Shaping an antibody interface against an LTXXQ motif family protein

The surface this antibody covers is mostly helical, with acidic and basic side chains set among nonpolar and aromatic ones. It belongs to an LTXXQ motif family protein from Telmatospirillum siberiense, and the sequence used may represent just one domain.

Target: MLSADRAERRIRELHEKLGITQEQEGLWGTVAQTMRDNGKTFETSMADRSARLKDKNLTAVDDLKSFQVIADQHADGLKRLIPAFEELYAAMTPDQQKRADHVFGEHQRHAHMSHM

Starting antibody Fv: VH: EVKLHQSGAELVNPGASVKISCKAPGYGSTLLLAEWVKQRPGHGLEWIGEIRTRSGKTNYNEKFKDKATFTADTSSNTAYMQLSSLTSDDSAVYYCAKGRLYYWGQGTTVTVSS VL: DIELTQSPSSMYASLGERVTITCKASQDINNKLNWFQQKPGKSPKTLIYHATTLMDGVPSRFSGSGSGQDYSLIISSLEFEDMGIYYCLQHYSSPYTFGGGTKLELK

Co-folded model of the target and the binder:
Amino acid sequence: MLSADRAERRIRELHEKLGITQEQEGLWGTVAQTMRDNGKTFETSMADRSARLKDKNLTAVDDLKSFQVIADQHADGLKRLIPAFEELYAAMTPDQQKRADHVFGEHQRHAHMSHM
Amino acid sequence: EVKLHQSGAELVNPGASVKISCKAPGYGSTLLLAEWVKQRPGHGLEWIGEIRTRSGKTNYNEKFKDKATFTADTSSNTAYMQLSSLTSDDSAVYYCAKGRLYYWGQGTTVTVSS
Amino acid sequence: DIELTQSPSSMYASLGERVTITCKASQDINNKLNWFQQKPGKSPKTLIYHATTLMDGVPSRFSGSGSGQDYSLIISSLEFEDMGIYYCLQHYSSPYTFGGGTKLELK
């Protein structure tokens, strides 16, 4: 799940890398808006978690539960994103699909390295 | 290479129905858009229509709208075409294809007995 | 409906020859044209989409050209395995329509 600022950067990057055509802009718009909405939700949830973590009475169990809320929202965000992306992907040429598959592979590598 | 697997040949009586399946095997070969094509000897190729498997949205060639019905099962990555009220004119090889006719199945021969 | 007229309907060519097959649309189809090869007893195989883009695994001796209403499939140097029937298809406007085919036979 991306923050709102990181979501806008990713939106611009994907539009270029995927070679989105004029005919695809409507389908792309739905994907992009879903990414924006997910970024907003993530920022709100991170702010809420930050506020809760300032409580000096926070237990280890409370900390795990607050993390679970973030994880659940990430899963919900993907649940909304996947159908929008599937509609776009179905309208892509083989070359665009290959680019999309590659771009997702690069994203996974960079995300993995970020957590190392 | 993408491989589409269609159900086997059908020998059927006039007036019957047949349901042809088209499956994209394996992980990473999601069948999101399926196209259907008819080929008769001496008549070339005819586009029957398409289905977007996730939404169930269909687009039929008007010539076939009363003949063919498309469905899909996303859990099995399979698209289906049912042909109804079969006549000898429906004897043909039927193909499915993935995407905008980018990858083709092996074909299903339907023979309507005279 | 958009009509696609393929020329020639059949032809003979020798190994190593340059072969050109044309497809003329009844209206501008904005390069929404695919080319297919069908060998005897086999299903069609997509060679080219969007008029000029080769599918992966298609030999580089195949190329596509054209725009608007006039499109061509070119085989730069004919090989034995290229025998079969070639079809064009437009996917600009529903219903999508195929050309009548071009049967390519070795001399």

All structures and outcomes here are model predictions, so experiments might tell a different story. HC and LC mark the binder's heavy and light chains, each numbered sequentially rather than by an antibody scheme.

At the start, HC L32 rests against target E86, Y89 and A90, while HC Y102, LC Y49 and LC M55 gather around target P94. Salt bridges join HC R54 to target E86, LC K32 to target E23, and LC D56 to target K98. Each step mutates the best design so far, called the current lead, and is compared with it.

1. HC L to Q at position 33, with HC Y to D at position 102, comes out far behind in the prediction. HC L33 only grazes target A90, but the HC Y102 ring lies against target T93 and P94. The variant has no reliable pose. Making both side chains more polar may cost nonpolar packing, though their effects cannot be separated.

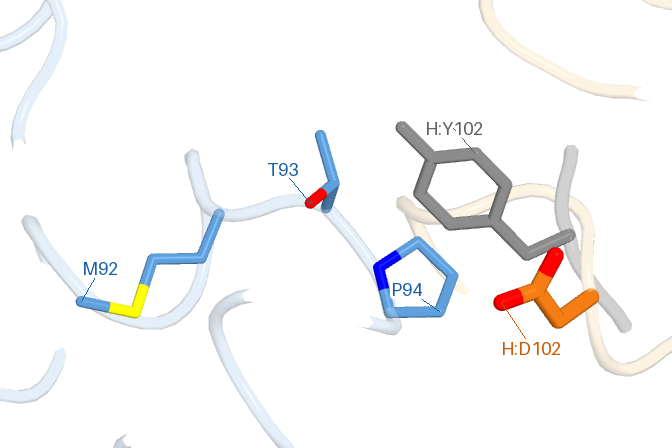
HC Y to D at position 102, laid onto the earlier pose, with the old side chain gray, the new one orange, and target M92, T93 and P94 blue. Each close-up shows one of several predicted models, with close polar atoms joined by dashes; the text goes by what most predictions agree on, which may be fewer bonds.

2. Pairing HC R to A at position 52 with LC D to Y at position 56 puts the design behind in the prediction. HC R52 has only marginal contact with target E87 and A90, whereas LC D56 pairs with target K98. Tyrosine cannot supply that negative charge, which is one possible cost, but the variant's placement is too uncertain to read.

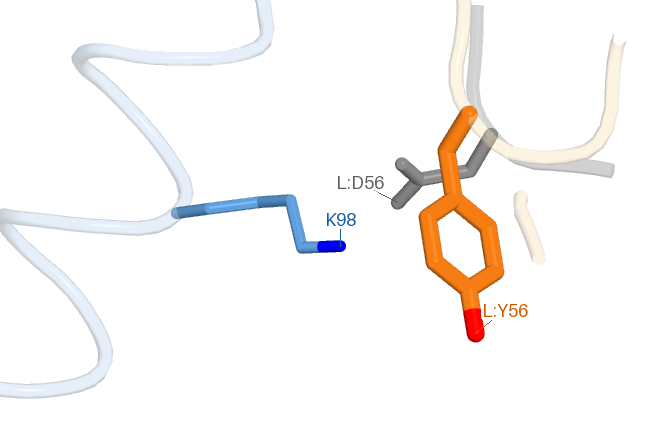
LC D to Y at position 56, beside target K98.

3. HC S to Y at position 55 and LC Y to D at position 49 together come out behind. HC S55 just reaches target E87. LC Y49, a framework residue, covers target T93 and P94 and hydrogen bonds to the side chain and backbone of target D95. No dependable pose emerges, but an aspartate would give up the ring and might repel target D95.

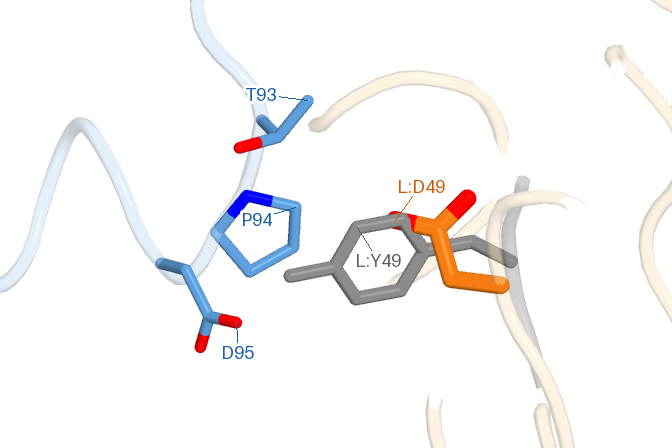
LC Y to D at position 49, laid onto the earlier pose near target T93, P94 and D95.

4. HC R to H at position 54, with LC T to D at position 53, comes out far ahead in the prediction and becomes the current lead. The arginine's packing on target P83 and E86 and its salt bridge give way to a backbone hydrogen bond with target E86. LC T53 skims target D95, and its replacement has no stable partner.

The pose also shifts. HC L33 settles onto target A90, HC R52 onto target E86, and HC S55 gains a backbone hydrogen bond to that glutamate. Meanwhile HC L32 leaves target E86, and LC Y49 loses its bond to the target D95 backbone. The gain may come from this overall reseating, and neither mutation can be credited alone.

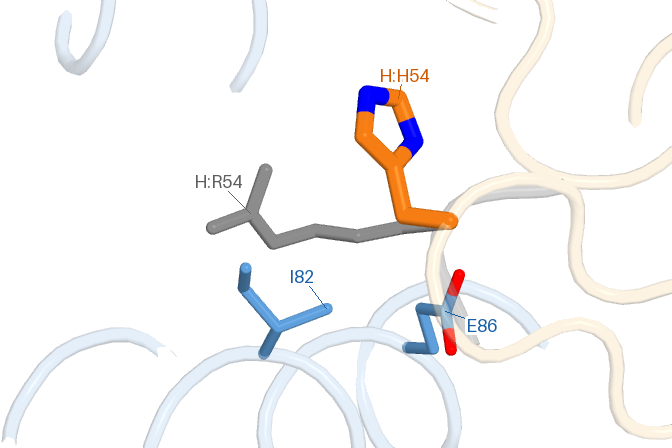
HC R to H at position 54 near target I82 and E86, with the old binder laid onto the new pose.

5. With HC G to R at position 28, the design comes out far behind. This CDR-H1 glycine hardly meets target D101, and the variant cannot be placed with confidence. Lost contact explains little, so the loop may depend on glycine's small size or backbone freedom.

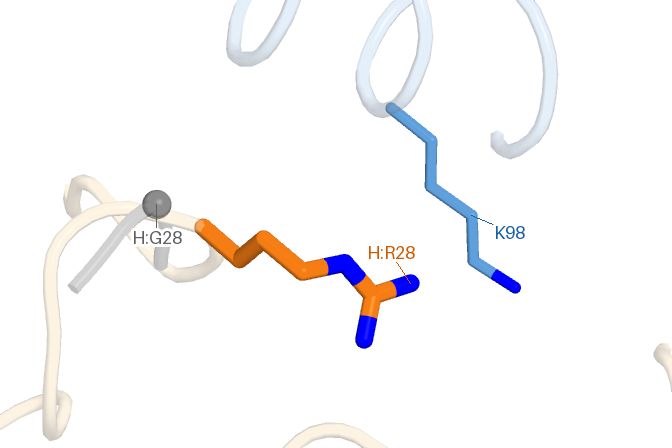
HC G to R at position 28, laid onto the earlier pose near target K98.

6. The prediction puts HC R to L at position 52 far behind. In the current lead, the arginine lies along target E86 and E87 and forms a salt bridge with the latter. Leucine keeps only the packing on target E86. A purely nonpolar side chain seems a poor neighbour for this acidic pair.

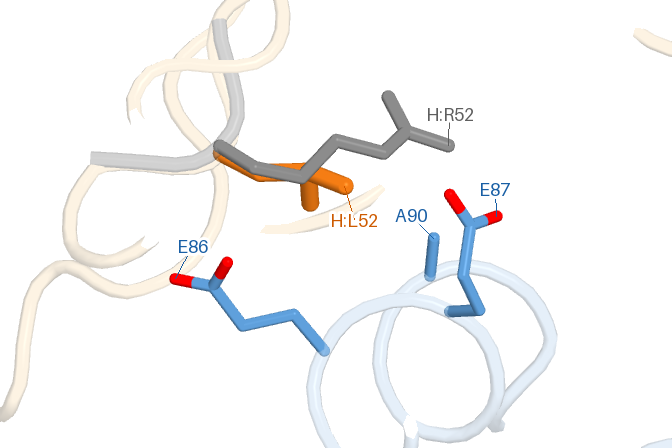
HC R to L at position 52, with target E86, E87 and A90.

7. HC H to W at position 54 comes out ahead in the prediction and is carried forward. The backbone hydrogen bond to target E86 survives, and the larger ring now reaches target I82, F85 and F104. HC L32 also regains contact with target E86. The likely benefit of this single mutation is that the indole covers a hydrophobic patch that histidine leaves unused.

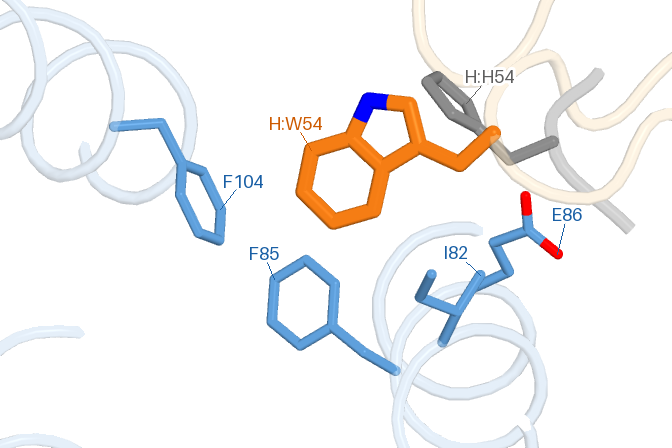
HC H to W at position 54, with target I82, F85, E86 and F104.

8. Combining HC S to T at position 55 with LC Y to S at position 49 leaves the design far behind. Threonine keeps the hydrogen bonds to target E86 and adds packing there and on target P83. LC S49 still meets target P94 but loses target T93. New contacts appear between LC H50 and target T93, and between HC W54 and target E86. Added contacts evidently do not guarantee improvement: losing the tyrosine ring may outweigh them, though threonine could share the blame.

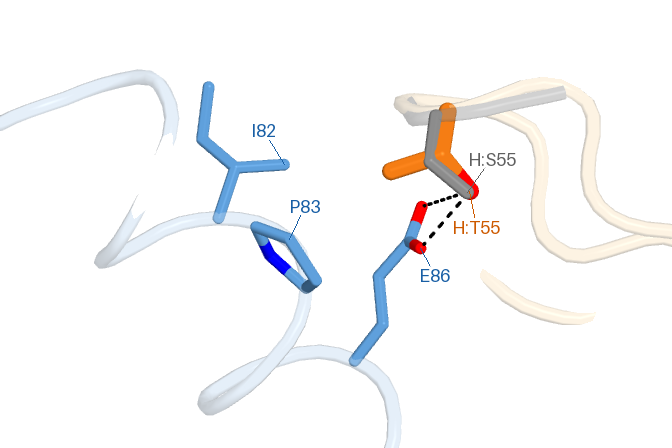
HC S to T at position 55, with target I82, P83 and E86.

9. HC Y to R at position 102 falls far behind in the prediction. This CDR-H3 tyrosine lies against target T93, P94 and Q97 and hydrogen bonds to the target M92 backbone. The variant finds no convincing pose. Aromatic rings stack well on proline, and a flexible, charged chain is probably a poor substitute.

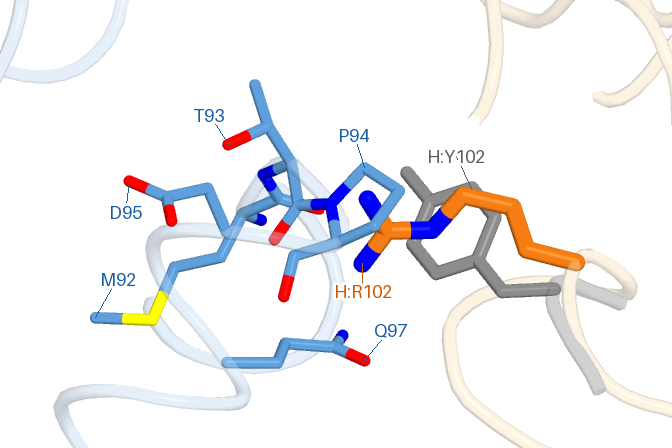
HC Y to R at position 102, laid onto the earlier pose near target M92, T93, P94 and Q97.

10. After LC N to H at position 30, the design comes out far behind. The asparagine only brushes target E23, and histidine makes no lasting contact. The contacts do not explain so large a loss.

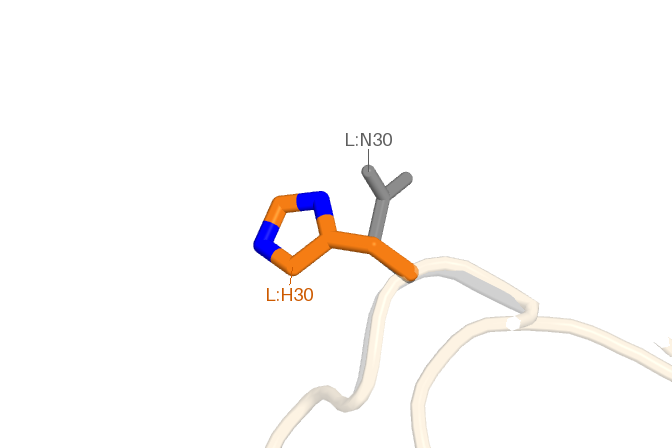
LC N to H at position 30, with the old binder laid onto the new pose and no target residue close enough to draw.

11. HC R to N at position 52, together with LC Y to R at position 49, comes out far behind in the prediction. The mutations remove the charge that pairs with target E87 and the ring that covers target T93 and P94. Either could matter, and with no trustworthy pose the new contacts are unknown.

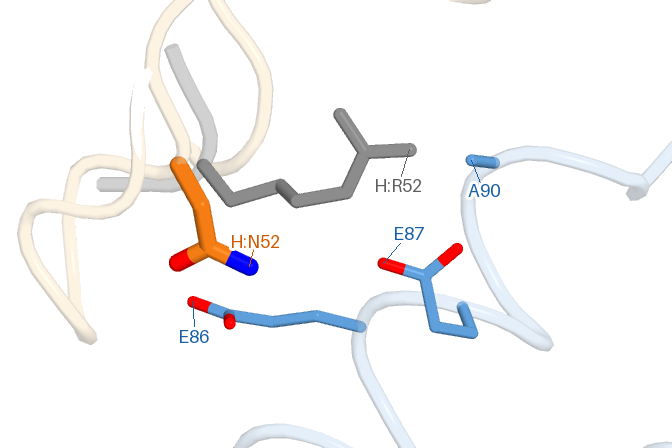
HC R to N at position 52, laid onto the earlier pose near target E86, E87 and A90.

12. The prediction places HC Y to T at position 27, with HC K to L at position 98, far behind. HC Y27 scarcely reaches target R109, while HC K98 hydrogen bonds to target Y89 and forms a salt bridge with target D101. Leucine can do neither, making it the likelier cause, although the pose is uncertain and the mutation is not tested alone.

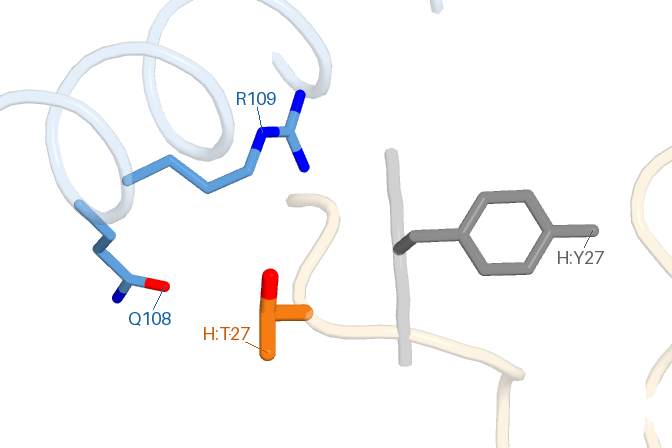
HC Y to T at position 27, laid onto the earlier pose near target Q108 and R109.

13. HC Y to M at position 102 comes out far behind. Without the tyrosine that meets target M92, T93, P94 and Q97, the binder again has no reliable placement. Methionine is nonpolar, so hydrophobicity alone seems insufficient, and the flat, rigid shape may be what counts.

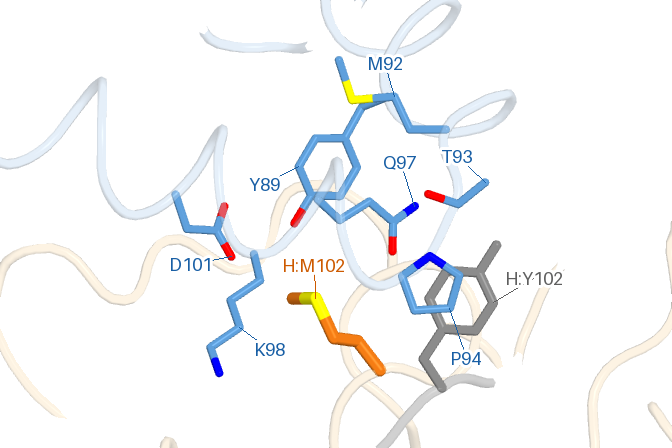
HC Y to M at position 102, with target residues including M92, T93, P94 and Q97.

14. With HC R to K at position 100 and HC Y to S at position 103, the design lands far behind in the prediction. Arginine's hydrogen bond to the target A90 backbone becomes simple packing, and serine loses tyrosine's faint contact with target P94 and K98. Nearby, HC K98 loses its hydrogen bond to target Y89, and HC Y102 loses its bond to target M92 and its packing on target T93. Together the mutations appear to unsettle CDR-H3.

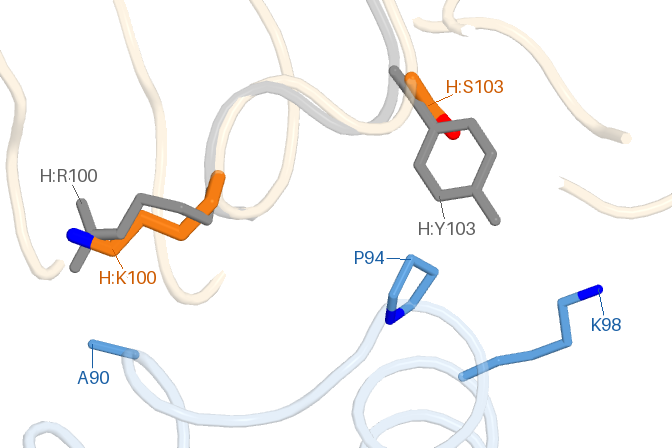
HC R to K at position 100 and HC Y to S at position 103, with target A90, P94 and K98.

15. HC G to T at position 28 comes out far behind. Glycine's slight contact with target D101 is not replaced, and HC W54 slips off target F85. Since arginine also fares badly here, a side chain at this position probably disturbs the loop and its neighbours.

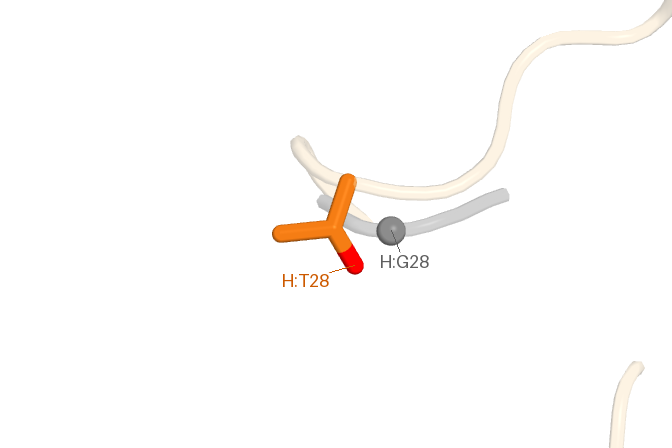
HC G to T at position 28, with the old binder laid onto the new pose and no target residue near enough to draw.

16. HC T to L at position 30, with HC L to I at position 32, comes out ahead in the prediction, and both enter the current lead. HC L30 keeps threonine's packing on target D101, adds a backbone hydrogen bond to it, and reaches target F104. HC I32 retains target Y89 but gives up target F85 and E86, while HC W54 gains packing on target E86 and M113. The pair may improve the fit around the hydrophobic patch, but their shares are unknown.

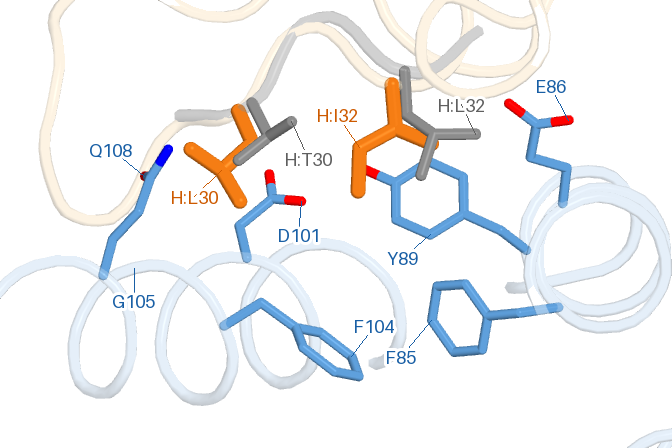
HC T to L at position 30 and HC L to I at position 32, with target residues including F85, E86, Y89, D101 and F104.

17. HC R to H at position 52, with HC Y to F at position 102, comes out about level and is not kept. Histidine stays against target E86 without the salt bridge to target E87. Phenylalanine preserves the packing on target T93, P94 and Q97 without the bond to target M92, and HC R100 loses its bond to target A90. Unless the mutations offset each other, these polar links look dispensable. The ring seems to matter most at HC 102, and histidine's polarity may suit HC 52 where leucine does not.

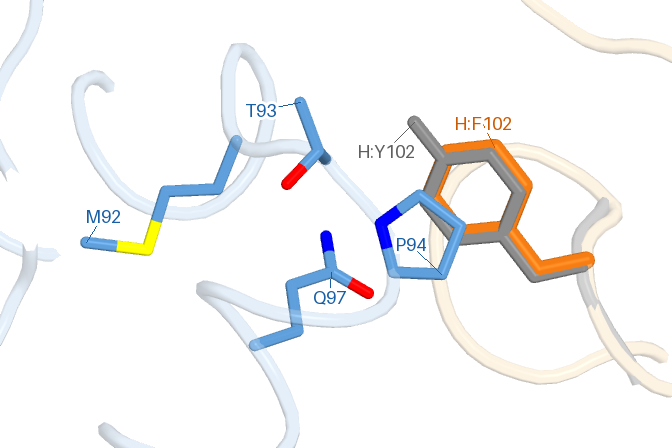
HC Y to F at position 102, with target M92, T93, P94 and Q97.

18. The prediction has HC Y to S at position 27 roughly even with the current lead, which stays. Tyrosine now rests on target R109 and serine has no steady partner, so that contact appears to add little. This also points toward the loss of HC K98 as the problem in step 12.

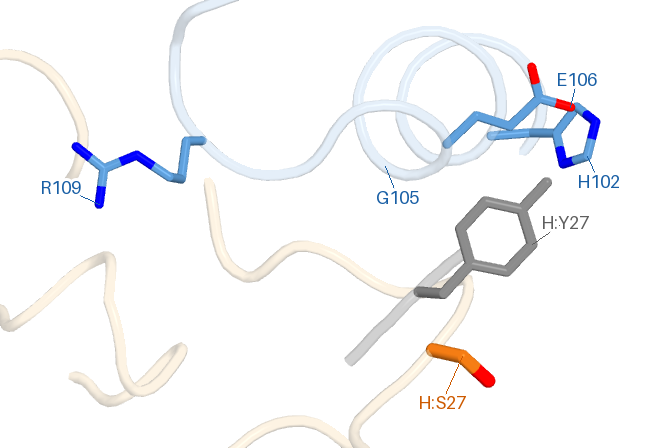
HC Y to S at position 27, with target H102, G105, E106 and R109.

The best design is the one from step 16, which comes out far ahead of the start and has a confidently predicted interface. It carries HC T to L at position 30, HC L to I at position 32, HC R to W at position 54 (by way of H), and LC T to D at position 53.

Final design: VH: EVKLHQSGAELVNPGASVKISCKAPGYGSLLILAEWVKQRPGHGLEWIGEIRTWSGKTNYNEKFKDKATFTADTSSNTAYMQLSSLTSDDSAVYYCAKGRLYYWGQGTTVTVSS VL: DIELTQSPSSMYASLGERVTITCKASQDINNKLNWFQQKPGKSPKTLIYHATDLMDGVPSRFSGSGSGQDYSLIISSLEFEDMGIYYCLQHYSSPYTFGGGTKLELK

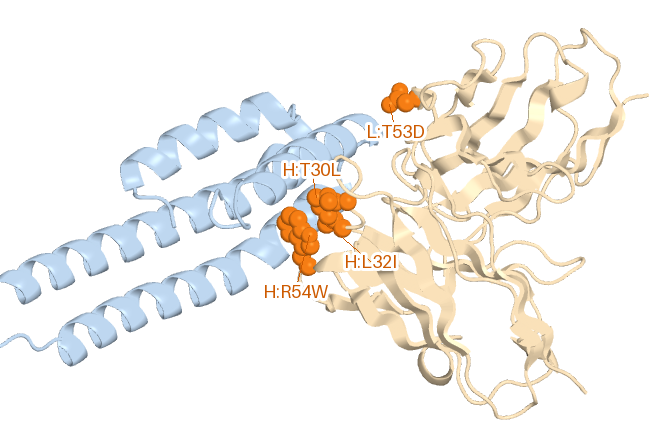
The whole final complex, with the target pale blue, the binder pale orange, and side chains that differ from the start as orange spheres.

Against this target, the predictions favor nonpolar packing in two areas. Around target I82, F85 and F104, they favor a large aromatic at HC 54, with aliphatic side chains at HC 30, 32 and 33 covering target F104, Y89 and A90. At target T93 and P94, they favor an aromatic ring at HC 102 and probably at LC 49, although the latter is only mutated in pairs.

Around this packing, the favored designs keep polar partners: arginine or perhaps histidine at HC 52 beside target E86 and E87, serine at HC 55 for target E86, lysine at HC 98 for target D101, and aspartate at LC 56 for target K98. Support for the last three also comes from paired mutations. The predictions argue against leucine at HC 52, non-aromatic residues at HC 102, histidine at LC 30, and the combination of lysine at HC 100 with serine at HC 103. They also favor leaving HC G28 alone, since a residue with little target contact is not necessarily free to change.